Biochemist: The target is a bacterial HTH hxlR-type domain-containing protein: MHTFKGKEYPCCTSLTMGVIGGKWKTVIIYHLIEGPLRYSELRKQMPSVTERTLSLQLKTLESDGIIDRKVYTTKPPLKVEYMLTDLGKSLIPLINAIADWGRKADEV

The starting antibody Fv, numbered sequentially along each chain, is: VH: QVQLQQPGTDLVKPGASVKLSCKASGYTFTSLHMHWVKQRPGQGLEWIGNILPLSGSTNQNEKFKNKATLTVDKSSSTAYMHLSSLTSEDSAVYYCAILKHILRYWGQGTTLTVSS VL: DIVMTQSQKFMSTSVGDRVSVTCKASQNVYGQVAWYQQKPGQSPKALIYSASNRLSGVPDRFTGSGSGTDFTLTISDVQSEDLTEYFCEQTLSLPRTFGGGTKLEIK

Modelled complex:
């Protein structure tokens, strides 16, 4: 058994998929590579995802320590940004490999 | 075909301002951060900052926060860098570049000369 | 800011040789190092991302390696067109930062 953030996984690959698996988590990380984004910017980058789904994916990524949420203002309208943590940045090589494979597959 | 088109040269006087342009084509302009990089002989490459055309949001190198202002015109798919209070230290080649974790596509660069 | 150091500004080599350009980061960058080639009068050309991943169209003789703080670009079977300047870049954190460059020259 392998443990990450209080969750148990039967193998290392299943641990990784528990963290970044699914349709949207890797896409969110990919968009955050170049710097922080606001919720509205992520929504516009990912127009096929519902607000409910995006919010749940962000919450899970935050809970797993992959992204941080930062509030910049104390007055409405609040400026809130999402960014990769140091742990989240360690996933960038994997995310890039996923994107590169997809790019090559599109050309076939 | 991704292309970033920059004017080749610009000659300006000390104390003036200049607005350098980078016209993008061959990809969705609003979806990728546009990066700006300065190159002087002897000082190598310096990252100035980036801008997301979708929102106009910027990330800037603190070294350049009082020198460079980044903007975009979404309708023309053009990024701009405004350089103020020019001195001889601002004489350099300025590049625009894109793509995520590696700058894969570069403009040809604008050679800025600040001379009396 | 993360400092990227290329300790050798110039290196001499010959066509057909094997040469290694080094780059040291001031802290762990988790392999987030890119390598660029720049010929005189041209913009930088991207070669390697994430320390070891060669971009499509880049010849197999270019190999990236390293981890932690120490990174290397190796050129096997050096060609005359390879005798130019190489830069590393850390891509982990903003501001993005570049090494000072290493020029390969004919011996």
């Amino acid at each position: 058994m392998h443990t990450f953030k209080g969750k148990e996984y039967p193998c290392c690959t299943s641990l990784t998929m528990g963290v970044i698996g699914g349709k949207w988590k890797t896409v969110i990380i990919y968009h955050l590579i170049e710097g922080p984004l606001r919720y509205s910017e992520l929504r516009k980058q990912m127009p096929s995802v519902t607000e409910r789904t995006l919010s749940l994916q962000l919450k899970t990524l935050e809970s797993d320590g992959i992204i941080d949420r930062k509030v910049y203002t104390t007055k409405p309208p609040l400026k809130v940004e999402y960014m990769l943590t140091d742990l989240g940045k360690s996933l960038i090589p994997l995310i890039n490999a996923i994107a590169d494979w997809g790019r090559k597959a599109d050309e076939v | 075909q991704v292309q970033l088109q920059q004017p080749g040269t610009d000659l300006v006087k000390p104390g003036a301002s200049v607005k350098l342009s980078c016209k993008a084509s061959g990809y969705t302009f609003t979806s990728l951060h546009m990066h700006w990089v300065k190159q002087r002989p002897g000082q190598g490459l310096e990252w100035i900052g980036n801008i997301l055309p979708l929102s106009g949001s910027t990330n800037q190198n603190e070294k350049f926060k009082n020198k460079a202002t980044l903007t975009v015109d979404k309708s023309s798919s053009t990024a701009y860098m405004h350089l103020s209070s020019l001195t001889s230290e601002d004489s350099a080649v300025y590049y625009c570049a894109i793509l995520k974790h590696i700058l894969r596509y570069w403009g040809q660069g604008t050679t800025l000369t600040v001379s009396s | 800011d993360i400092v990227m150091t290329q300790s050798q500004k110039f290196m001499s080599t010959s066509v057909g040789d094997r040469v290694s350009v080094t780059c040291k980061a001031s802290q762990n960058v988790y392999g987030q190092v890119a390598w660029y080639q720049q010929k005189p009068g041209q913009s930088p050309k991207a070669l390697i991302y994430s320390a070891s991943n060669r971009l499509s169209g880049v010849p197999d003789r270019f190999t990236g390696s390293g981890s932690g703080t120490d990174f290397t670009l190796t050129i096997s079977d050096v060609q005359s067109e390879d005798l130019t300047e190489y830069f590393c870049e850390q891509t982990l954190s903003l501001p993005r930062t570049f090494g000072g460059g290493t020029k390969l020259e004919i011996k």

Structural biologist: All structures and outcomes here are computed predictions, with no experimental confirmation.

Biochemist: What happens with heavy-chain N50G and N59Q plus light-chain Y49L?

Structural biologist: Heavy-chain Asn50 hydrogen-bonds to the target's Glu34 backbone, and Asn59 grazes that loop. Light-chain Tyr49 lies against target Asn96 and hydrogen-bonds to Asp100. The mutant scores below the starting design. It cannot be placed reliably, perhaps because glycine and leucine cannot make those side-chain bonds.

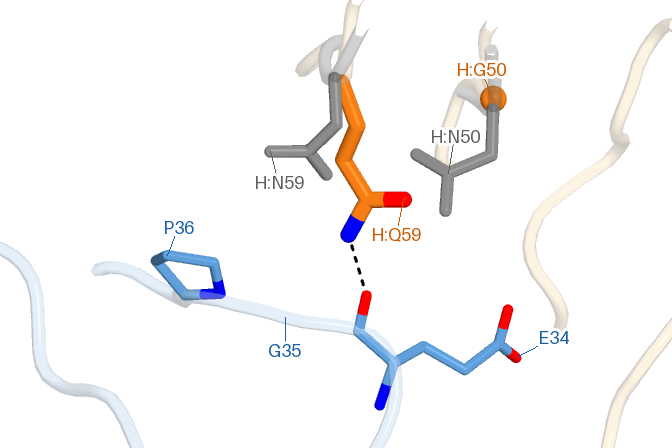
Heavy-chain N59Q and N50G are shown by target Glu34, Gly35 and Pro36, with old side chains gray, new ones orange and target residues blue. Here and below, any dashes link polar atoms that lie close in one sampled model; a bond that most other predictions lack is treated as absent in the text.

Biochemist: And heavy-chain L52D with L99N?

Structural biologist: Leu52 rests on target Glu41, while Leu99 skims target Glu34. Computed binding goes down sharply, and the binding geometry becomes uncertain. An aspartate beside Glu41 could be repelled, though the mutations are not separated.

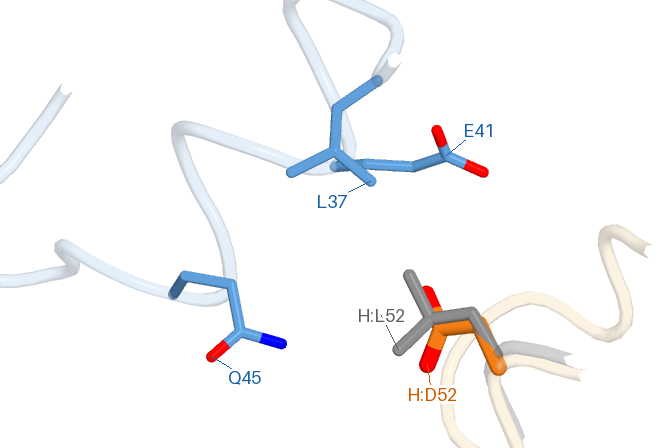
Heavy-chain L52D is shown with target Leu37, Glu41 and Gln45.

Biochemist: What about heavy-chain H33W alone?

Structural biologist: His33 sits against target Glu34. This mutant outperforms the start in silico and becomes the incumbent. Tryptophan also reaches target Leu37, while heavy-chain His101 and Ile102 pick up target Asp100 and Arg103, respectively. These gains apparently outweigh the bonds that heavy-chain Asn50 and Lys100 lose to Glu34.

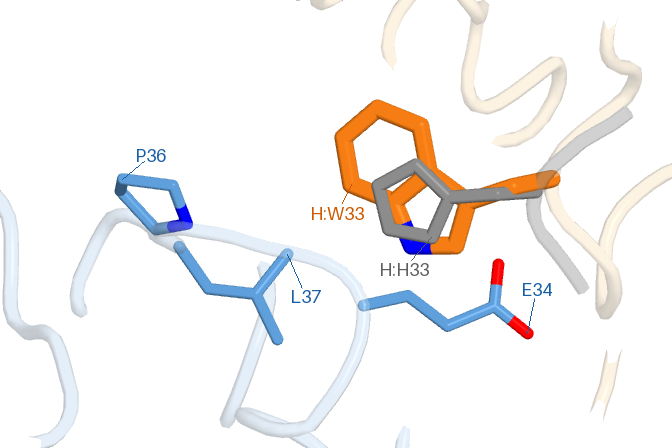
Heavy-chain H33W appears beside target Glu34, Pro36 and Leu37.

Biochemist: With Trp33 in place, how does heavy-chain L99Y fare?

Structural biologist: Leu99 only brushes target Glu34. The mutation is predicted to impair binding. Tyrosine presses against Glu34, but heavy-chain Lys100 loses that contact, and the new links to target Asp100 and Arg103 vanish. The ring probably displaces its neighbors in CDR-H3.

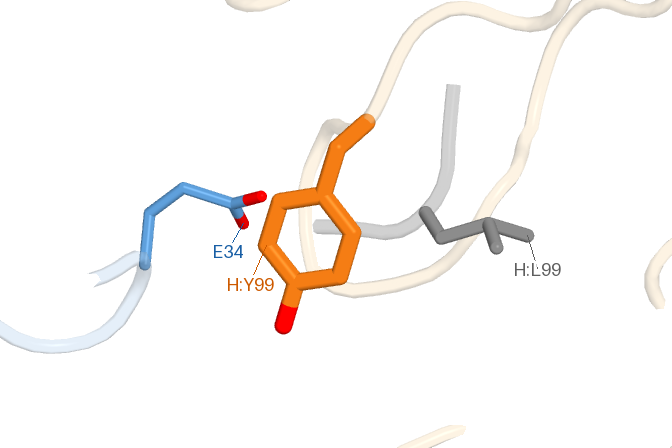
Heavy-chain L99Y is drawn with target Glu34.

Biochemist: Suppose we take heavy-chain L54V and I102Y.

Structural biologist: Leu54 covers target Lys44 and Gln45, and Ile102 leans on target Arg103. By the score, the pair is inferior to the incumbent. The shorter valine keeps only Lys44, and tyrosine finds no lasting partner. Either loss could be responsible.

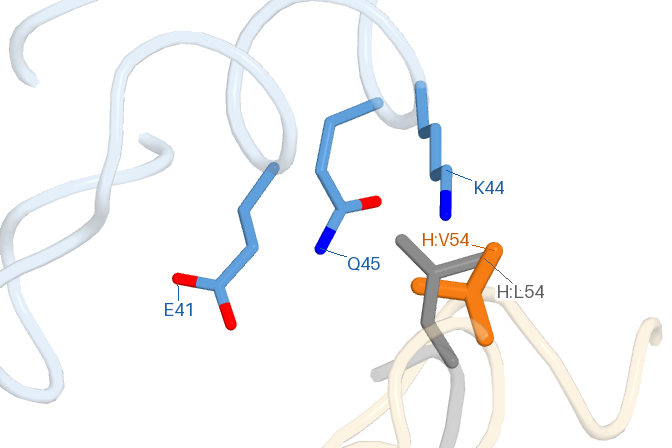
Heavy-chain L54V is shown near target Glu41, Lys44 and Gln45.

Biochemist: And heavy-chain L54V and I102Y together with S55G?

Structural biologist: Besides the Leu54 and Ile102 contacts, this removes Ser55's hydrogen bond to target Glu41. It also scores below the incumbent. The Gly55 backbone bonds to target Arg38, and that of heavy-chain Ser57 to Glu41, but this evidently does not offset the same losses at 54 and 102.

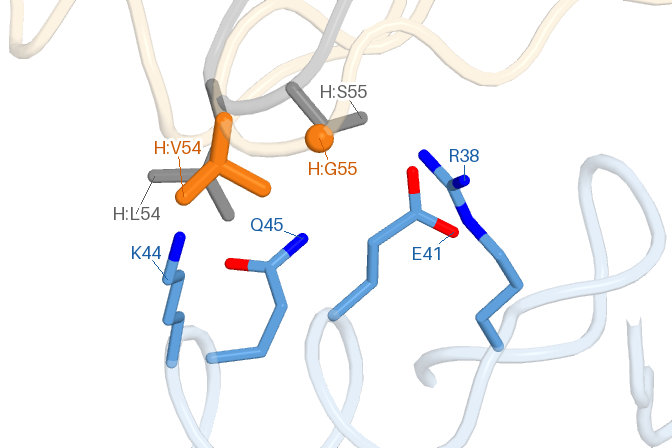
Heavy-chain L54V and S55G appear with target Arg38, Glu41, Lys44 and Gln45.

Biochemist: What comes of heavy-chain W33H, H101F and I102H?

Structural biologist: Trp33 touches target Glu34 and Leu37, His101 hydrogen-bonds to target Asn96 and Asp100, and Ile102 meets target Arg103. Computed binding goes up greatly, making this the incumbent. Phe101 nestles among target Tyr30, Ile33, Ile92, Ile95 and Asn96, a mostly hydrophobic patch that should suit a nonpolar ring. His102 hydrogen-bonds to Arg103. Restored His33 gives up Leu37, but heavy-chain Asn50 regains the Glu34 backbone, and heavy-chain Lys100 bonds to the backbone of target Tyr30. This mutant alone cannot divide the credit.

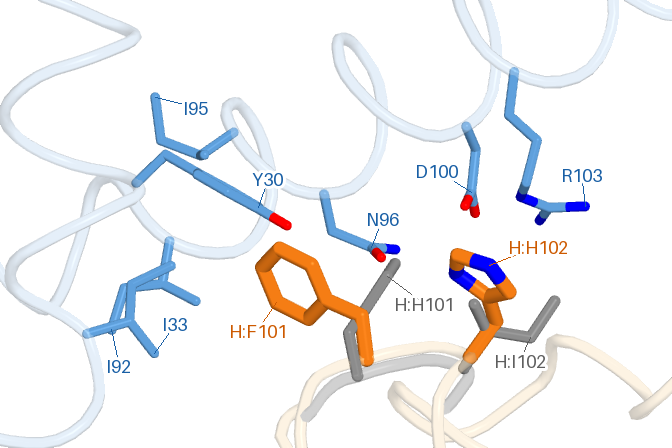
Heavy-chain H101F and I102H are shown among target Tyr30, Ile33, Ile92, Ile95, Asn96, Asp100 and Arg103.

Biochemist: From there, what about heavy-chain L54I with light-chain Y49L?

Structural biologist: Leu54 spans target Lys44 and Gln45, and Tyr49 now hydrogen-bonds to target Asp100 and Arg103. The mutant underperforms badly in silico. Isoleucine misses Gln45, as valine does, and leucine holds no partner at 49. Heavy-chain Phe101 also slips off target Tyr30 and Ile33, so the disturbance seems to spread.

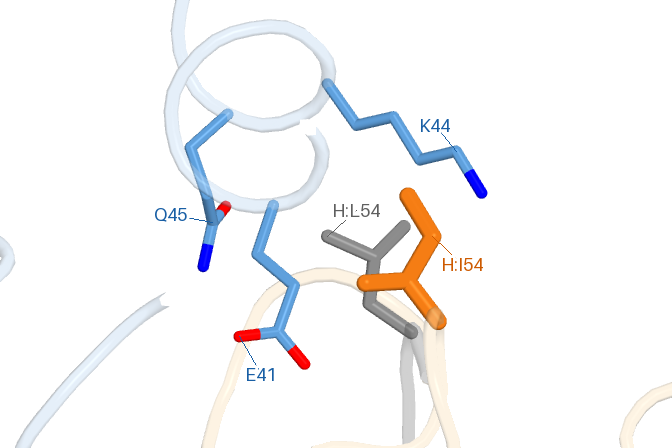
Heavy-chain L54I is drawn beside target Glu41, Lys44 and Gln45.

Biochemist: How about heavy-chain S55N and light-chain Y30D?

Structural biologist: Ser55 bonds to target Glu41, while light-chain Tyr30 lies across target Ser90 and Pro93. The combination scores far below the incumbent, with no trustworthy placement. Replacing a ring that covers proline with a small, charged side chain is a plausible cost, but Asn55 may contribute.

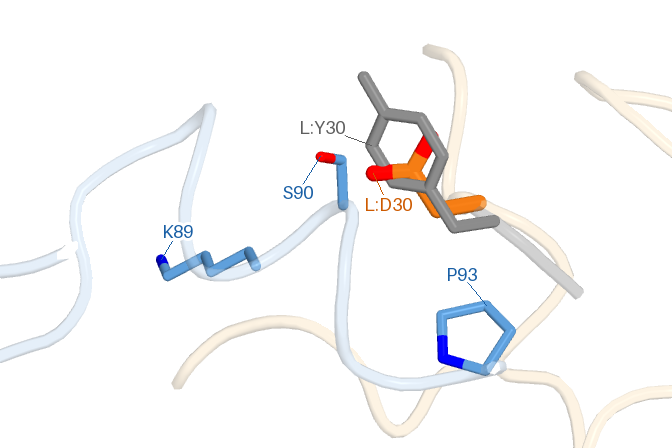
Light-chain Y30D is shown with target Lys89, Ser90 and Pro93.

Biochemist: What does heavy-chain H102Y do by itself?

Structural biologist: His102 rests against target Arg103 and hydrogen-bonds to it. Computed binding goes down. Tyrosine again makes no persistent target contact, suggesting that the compact histidine fits where the longer ring does not.

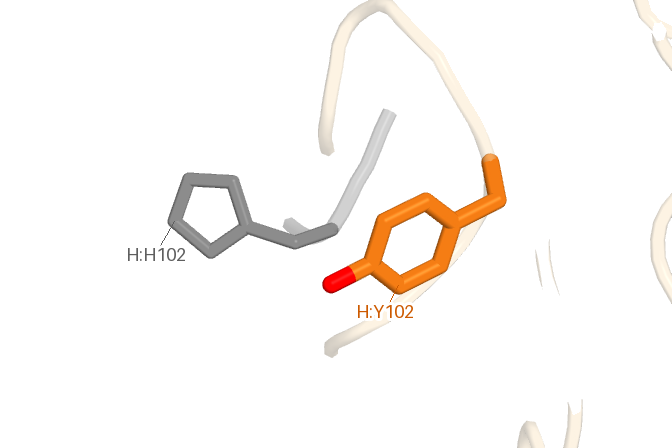
Heavy-chain H102Y is shown with the old binder overlaid on the new pose and no target residue near enough to draw.

Biochemist: Take heavy-chain H33K and N59V with light-chain N53S.

Structural biologist: His33 contacts target Glu34, Asn59 grazes the same loop, and Asn53 hydrogen-bonds to target Asp100. These mutations are predicted to impair binding severely. Serine keeps the Asp100 bond, but lysine only skims target Pro36 and Leu37, and valine loses touch. The antibody shifts, and heavy-chain His35 and Asn50 release Glu34. A positive charge near that glutamate is apparently no substitute for well-placed hydrogen bonds.

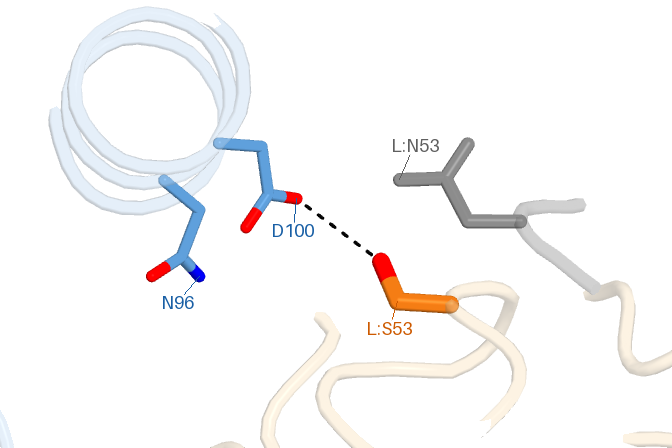
Light-chain N53S appears with target Asn96 and Asp100.

Biochemist: And heavy-chain S55G with light-chain R96V?

Structural biologist: Ser55 hydrogen-bonds to target Glu41, and Arg96 forms a salt bridge with target Glu34. The mutant is superior by the score and becomes the incumbent. Neither new residue makes much contact, but their heavy-chain neighbors gain: His33 bonds to Glu34, Leu52 reaches target Leu37, and the Ser57 backbone bonds to Glu41. Glycine may let CDR-H2 settle closer, and valine may free room around Glu34, though neither is isolated.

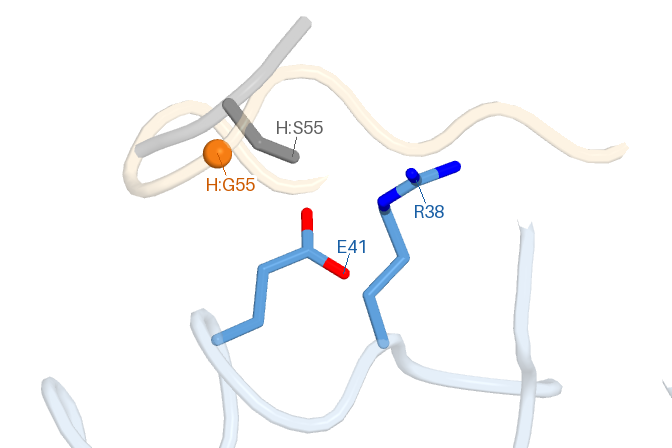
Heavy-chain S55G is drawn with target Arg38 and Glu41.

Biochemist: On that background, what about heavy-chain F101A?

Structural biologist: Phe101 occupies the patch around target Tyr30, Ile33, Ile92 and Ile95. Computed binding goes down steeply. Alanine leaves all of it, merely brushing target Arg103. As a single mutation, this is direct support from the predictions that the buried ring anchors the interface.

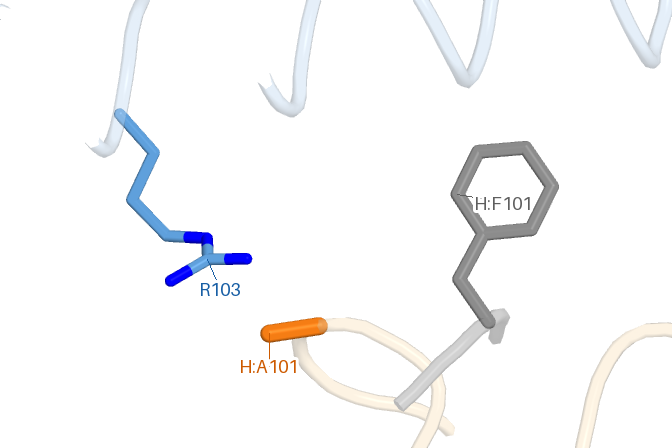
Heavy-chain F101A is shown near target Arg103, with the old binder overlaid on the new pose.

Biochemist: How do heavy-chain L54K and light-chain L94M compare?

Structural biologist: Leu54 lies on target Lys44 and Gln45, and Leu94 just reaches target Glu34 and Gly35. The pair underperforms the incumbent in silico. Lysine keeps both partners and adds hydrogen bonds, while methionine settles against Glu34. Heavy-chain Leu52 loses target Glu41, but the contacts do not clearly explain the drop.

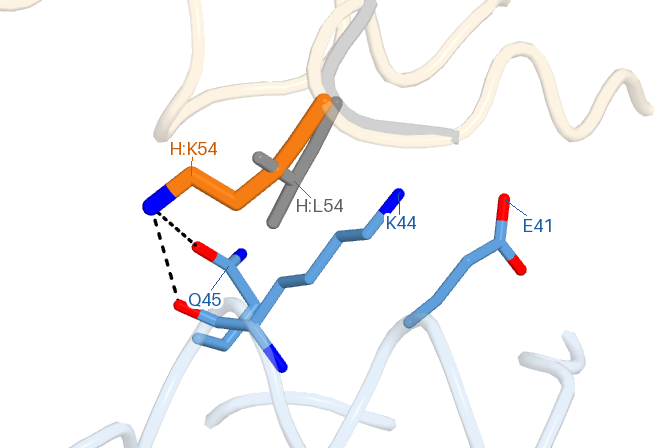
Heavy-chain L54K appears beside target Glu41, Lys44 and Gln45.

Biochemist: What about heavy-chain S31D and H33Y with light-chain Q32E?

Structural biologist: The Ser31 backbone bonds to target Gln45, His33 bonds to target Glu34, and Gln32 touches target Ile92. This mutant is far inferior by the score. Glu32 retains Ile92 and Tyr33 reaches target Leu37, but both hydrogen bonds disappear, and heavy-chain Asn50 and Leu52 lose their hold. Bulk at 33 is a doubtful sole cause, given the earlier tryptophan result; the added negative charges may also matter.

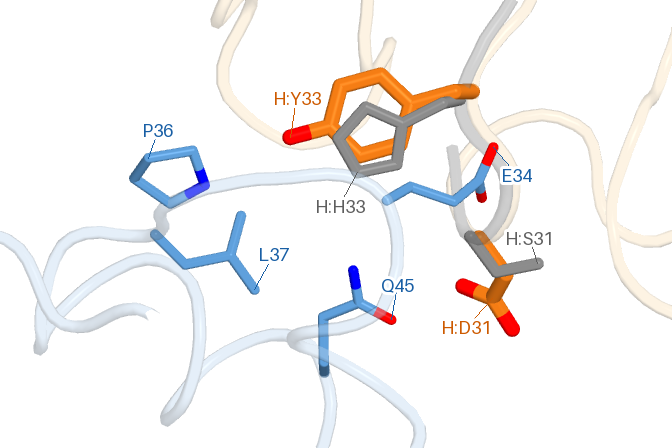
Heavy-chain H33Y and S31D are shown with target Glu34, Pro36, Leu37 and Gln45.

Biochemist: And heavy-chain K100V alone?

Structural biologist: Lys100 runs along target Tyr30 and Glu34, hydrogen-bonding to the Tyr30 backbone. The mutant scores far below the incumbent. Valine keeps only Glu34, presumably because it lacks both the reach and the amino group.

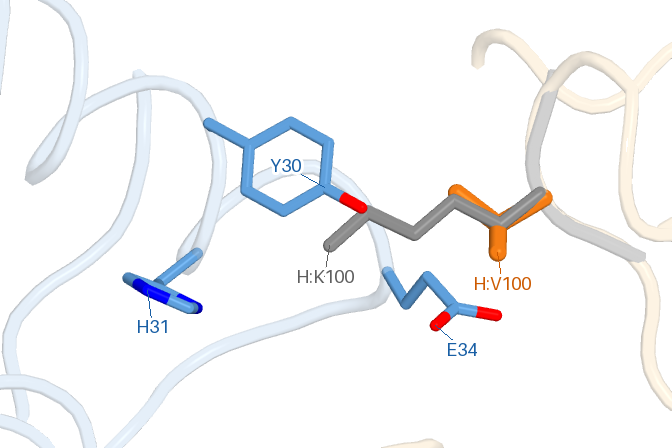
Heavy-chain K100V is drawn with target Tyr30, His31 and Glu34.

Biochemist: What happens with heavy-chain N59R and K100R plus light-chain Y30D?

Structural biologist: Asn59 skims the target's Glu34 loop, Lys100 bonds to the target's Tyr30 backbone, and light-chain Tyr30 covers target Ser90 and Pro93. Together they are predicted to impair binding greatly. Arg59 forms a salt bridge with target Glu81, and Arg100 with Glu34. However, the backbone bond goes, Asp30 misses Pro93, and heavy-chain His33 and Asn50 lose their bonds to Glu34. The salt bridges apparently cannot compensate.

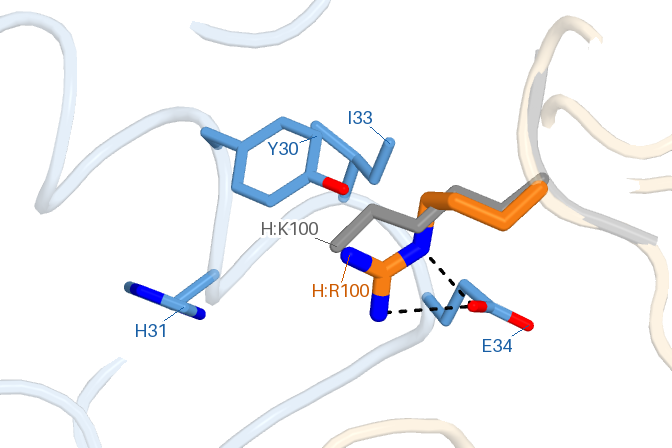
Heavy-chain K100R is shown among target Tyr30, His31, Ile33 and Glu34.

Biochemist: And heavy-chain F101H and H102L with light-chain V96R?

Structural biologist: Phe101 fills the hydrophobic patch, His102 bonds to target Arg103, and Val96 has no regular partner. In silico, the mutant underperforms by a wide margin. His101 retains only target Asn96, Leu102 disengages, and Arg96 hardly reaches target Glu34. Vacating the patch probably contributes, as with alanine.

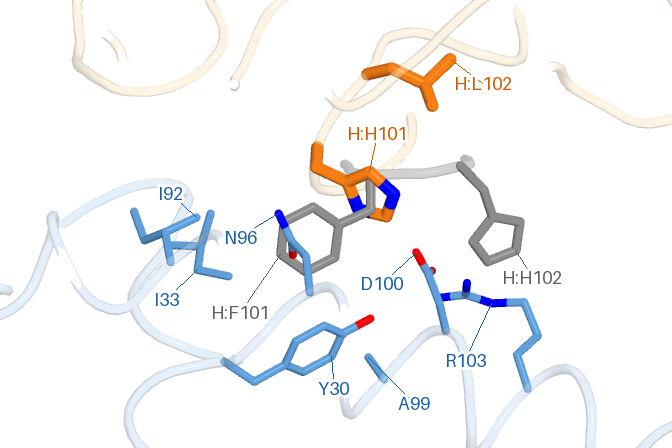
Heavy-chain F101H and H102L appear with target Tyr30, Ile33, Ile92, Asn96, Ala99, Asp100 and Arg103.

Biochemist: Which design is best overall?

Structural biologist: The one carrying heavy-chain S55G, H101F and I102H with light-chain R96V. It scores far above the start, and its interface is predicted with confidence.

Its sequence is: VH: QVQLQQPGTDLVKPGASVKLSCKASGYTFTSLHMHWVKQRPGQGLEWIGNILPLGGSTNQNEKFKNKATLTVDKSSSTAYMHLSSLTSEDSAVYYCAILKFHLRYWGQGTTLTVSS VL: DIVMTQSQKFMSTSVGDRVSVTCKASQNVYGQVAWYQQKPGQSPKALIYSASNRLSGVPDRFTGSGSGTDFTLTISDVQSEDLTEYFCEQTLSLPVTFGGGTKLEIK

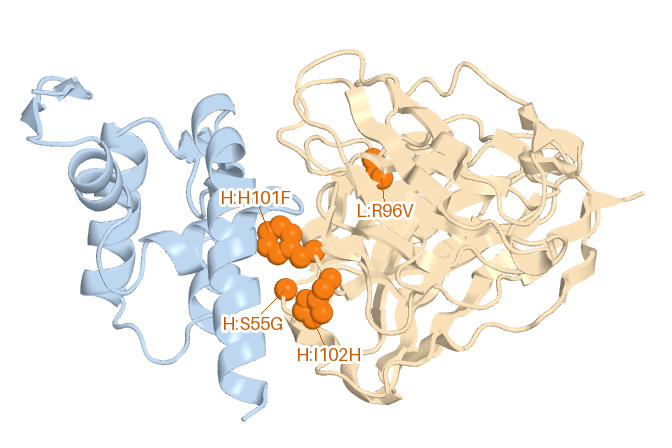
The final complex is shown with the target pale blue, the binder pale orange and side chains that differ from the start as orange spheres.

Biochemist: So what does this target want from a binder?

Structural biologist: The predictions favor a heavy-chain CDR-H3 with Phe101 in the target's hydrophobic patch, Lys100 reaching the target's Tyr30 backbone, and His102 meeting target Arg103. Each scores above its single replacement.

The remaining evidence comes mostly from combined mutations. It favors hydrogen bonds to target Glu34 from heavy-chain His33, His35 and Asn50, although tryptophan at 33 helps in the starting background. Heavy-chain leucines at 52 and 54 suit the target surface from Leu37 to Gln45, and heavy-chain Gly55 is favored when paired with light-chain Val96. Light-chain tyrosines suit position 30, over target Pro93, and position 49, beside target Asp100 and Arg103.

The predictions discourage small or polar residues at heavy-chain 101, tyrosine at heavy-chain 99 or 102, and beta-branched residues at heavy-chain 54 or 100. Every mutant that adds an acidic residue scores far lower, and new salt bridges offer no rescue when close packing and existing hydrogen bonds are lost.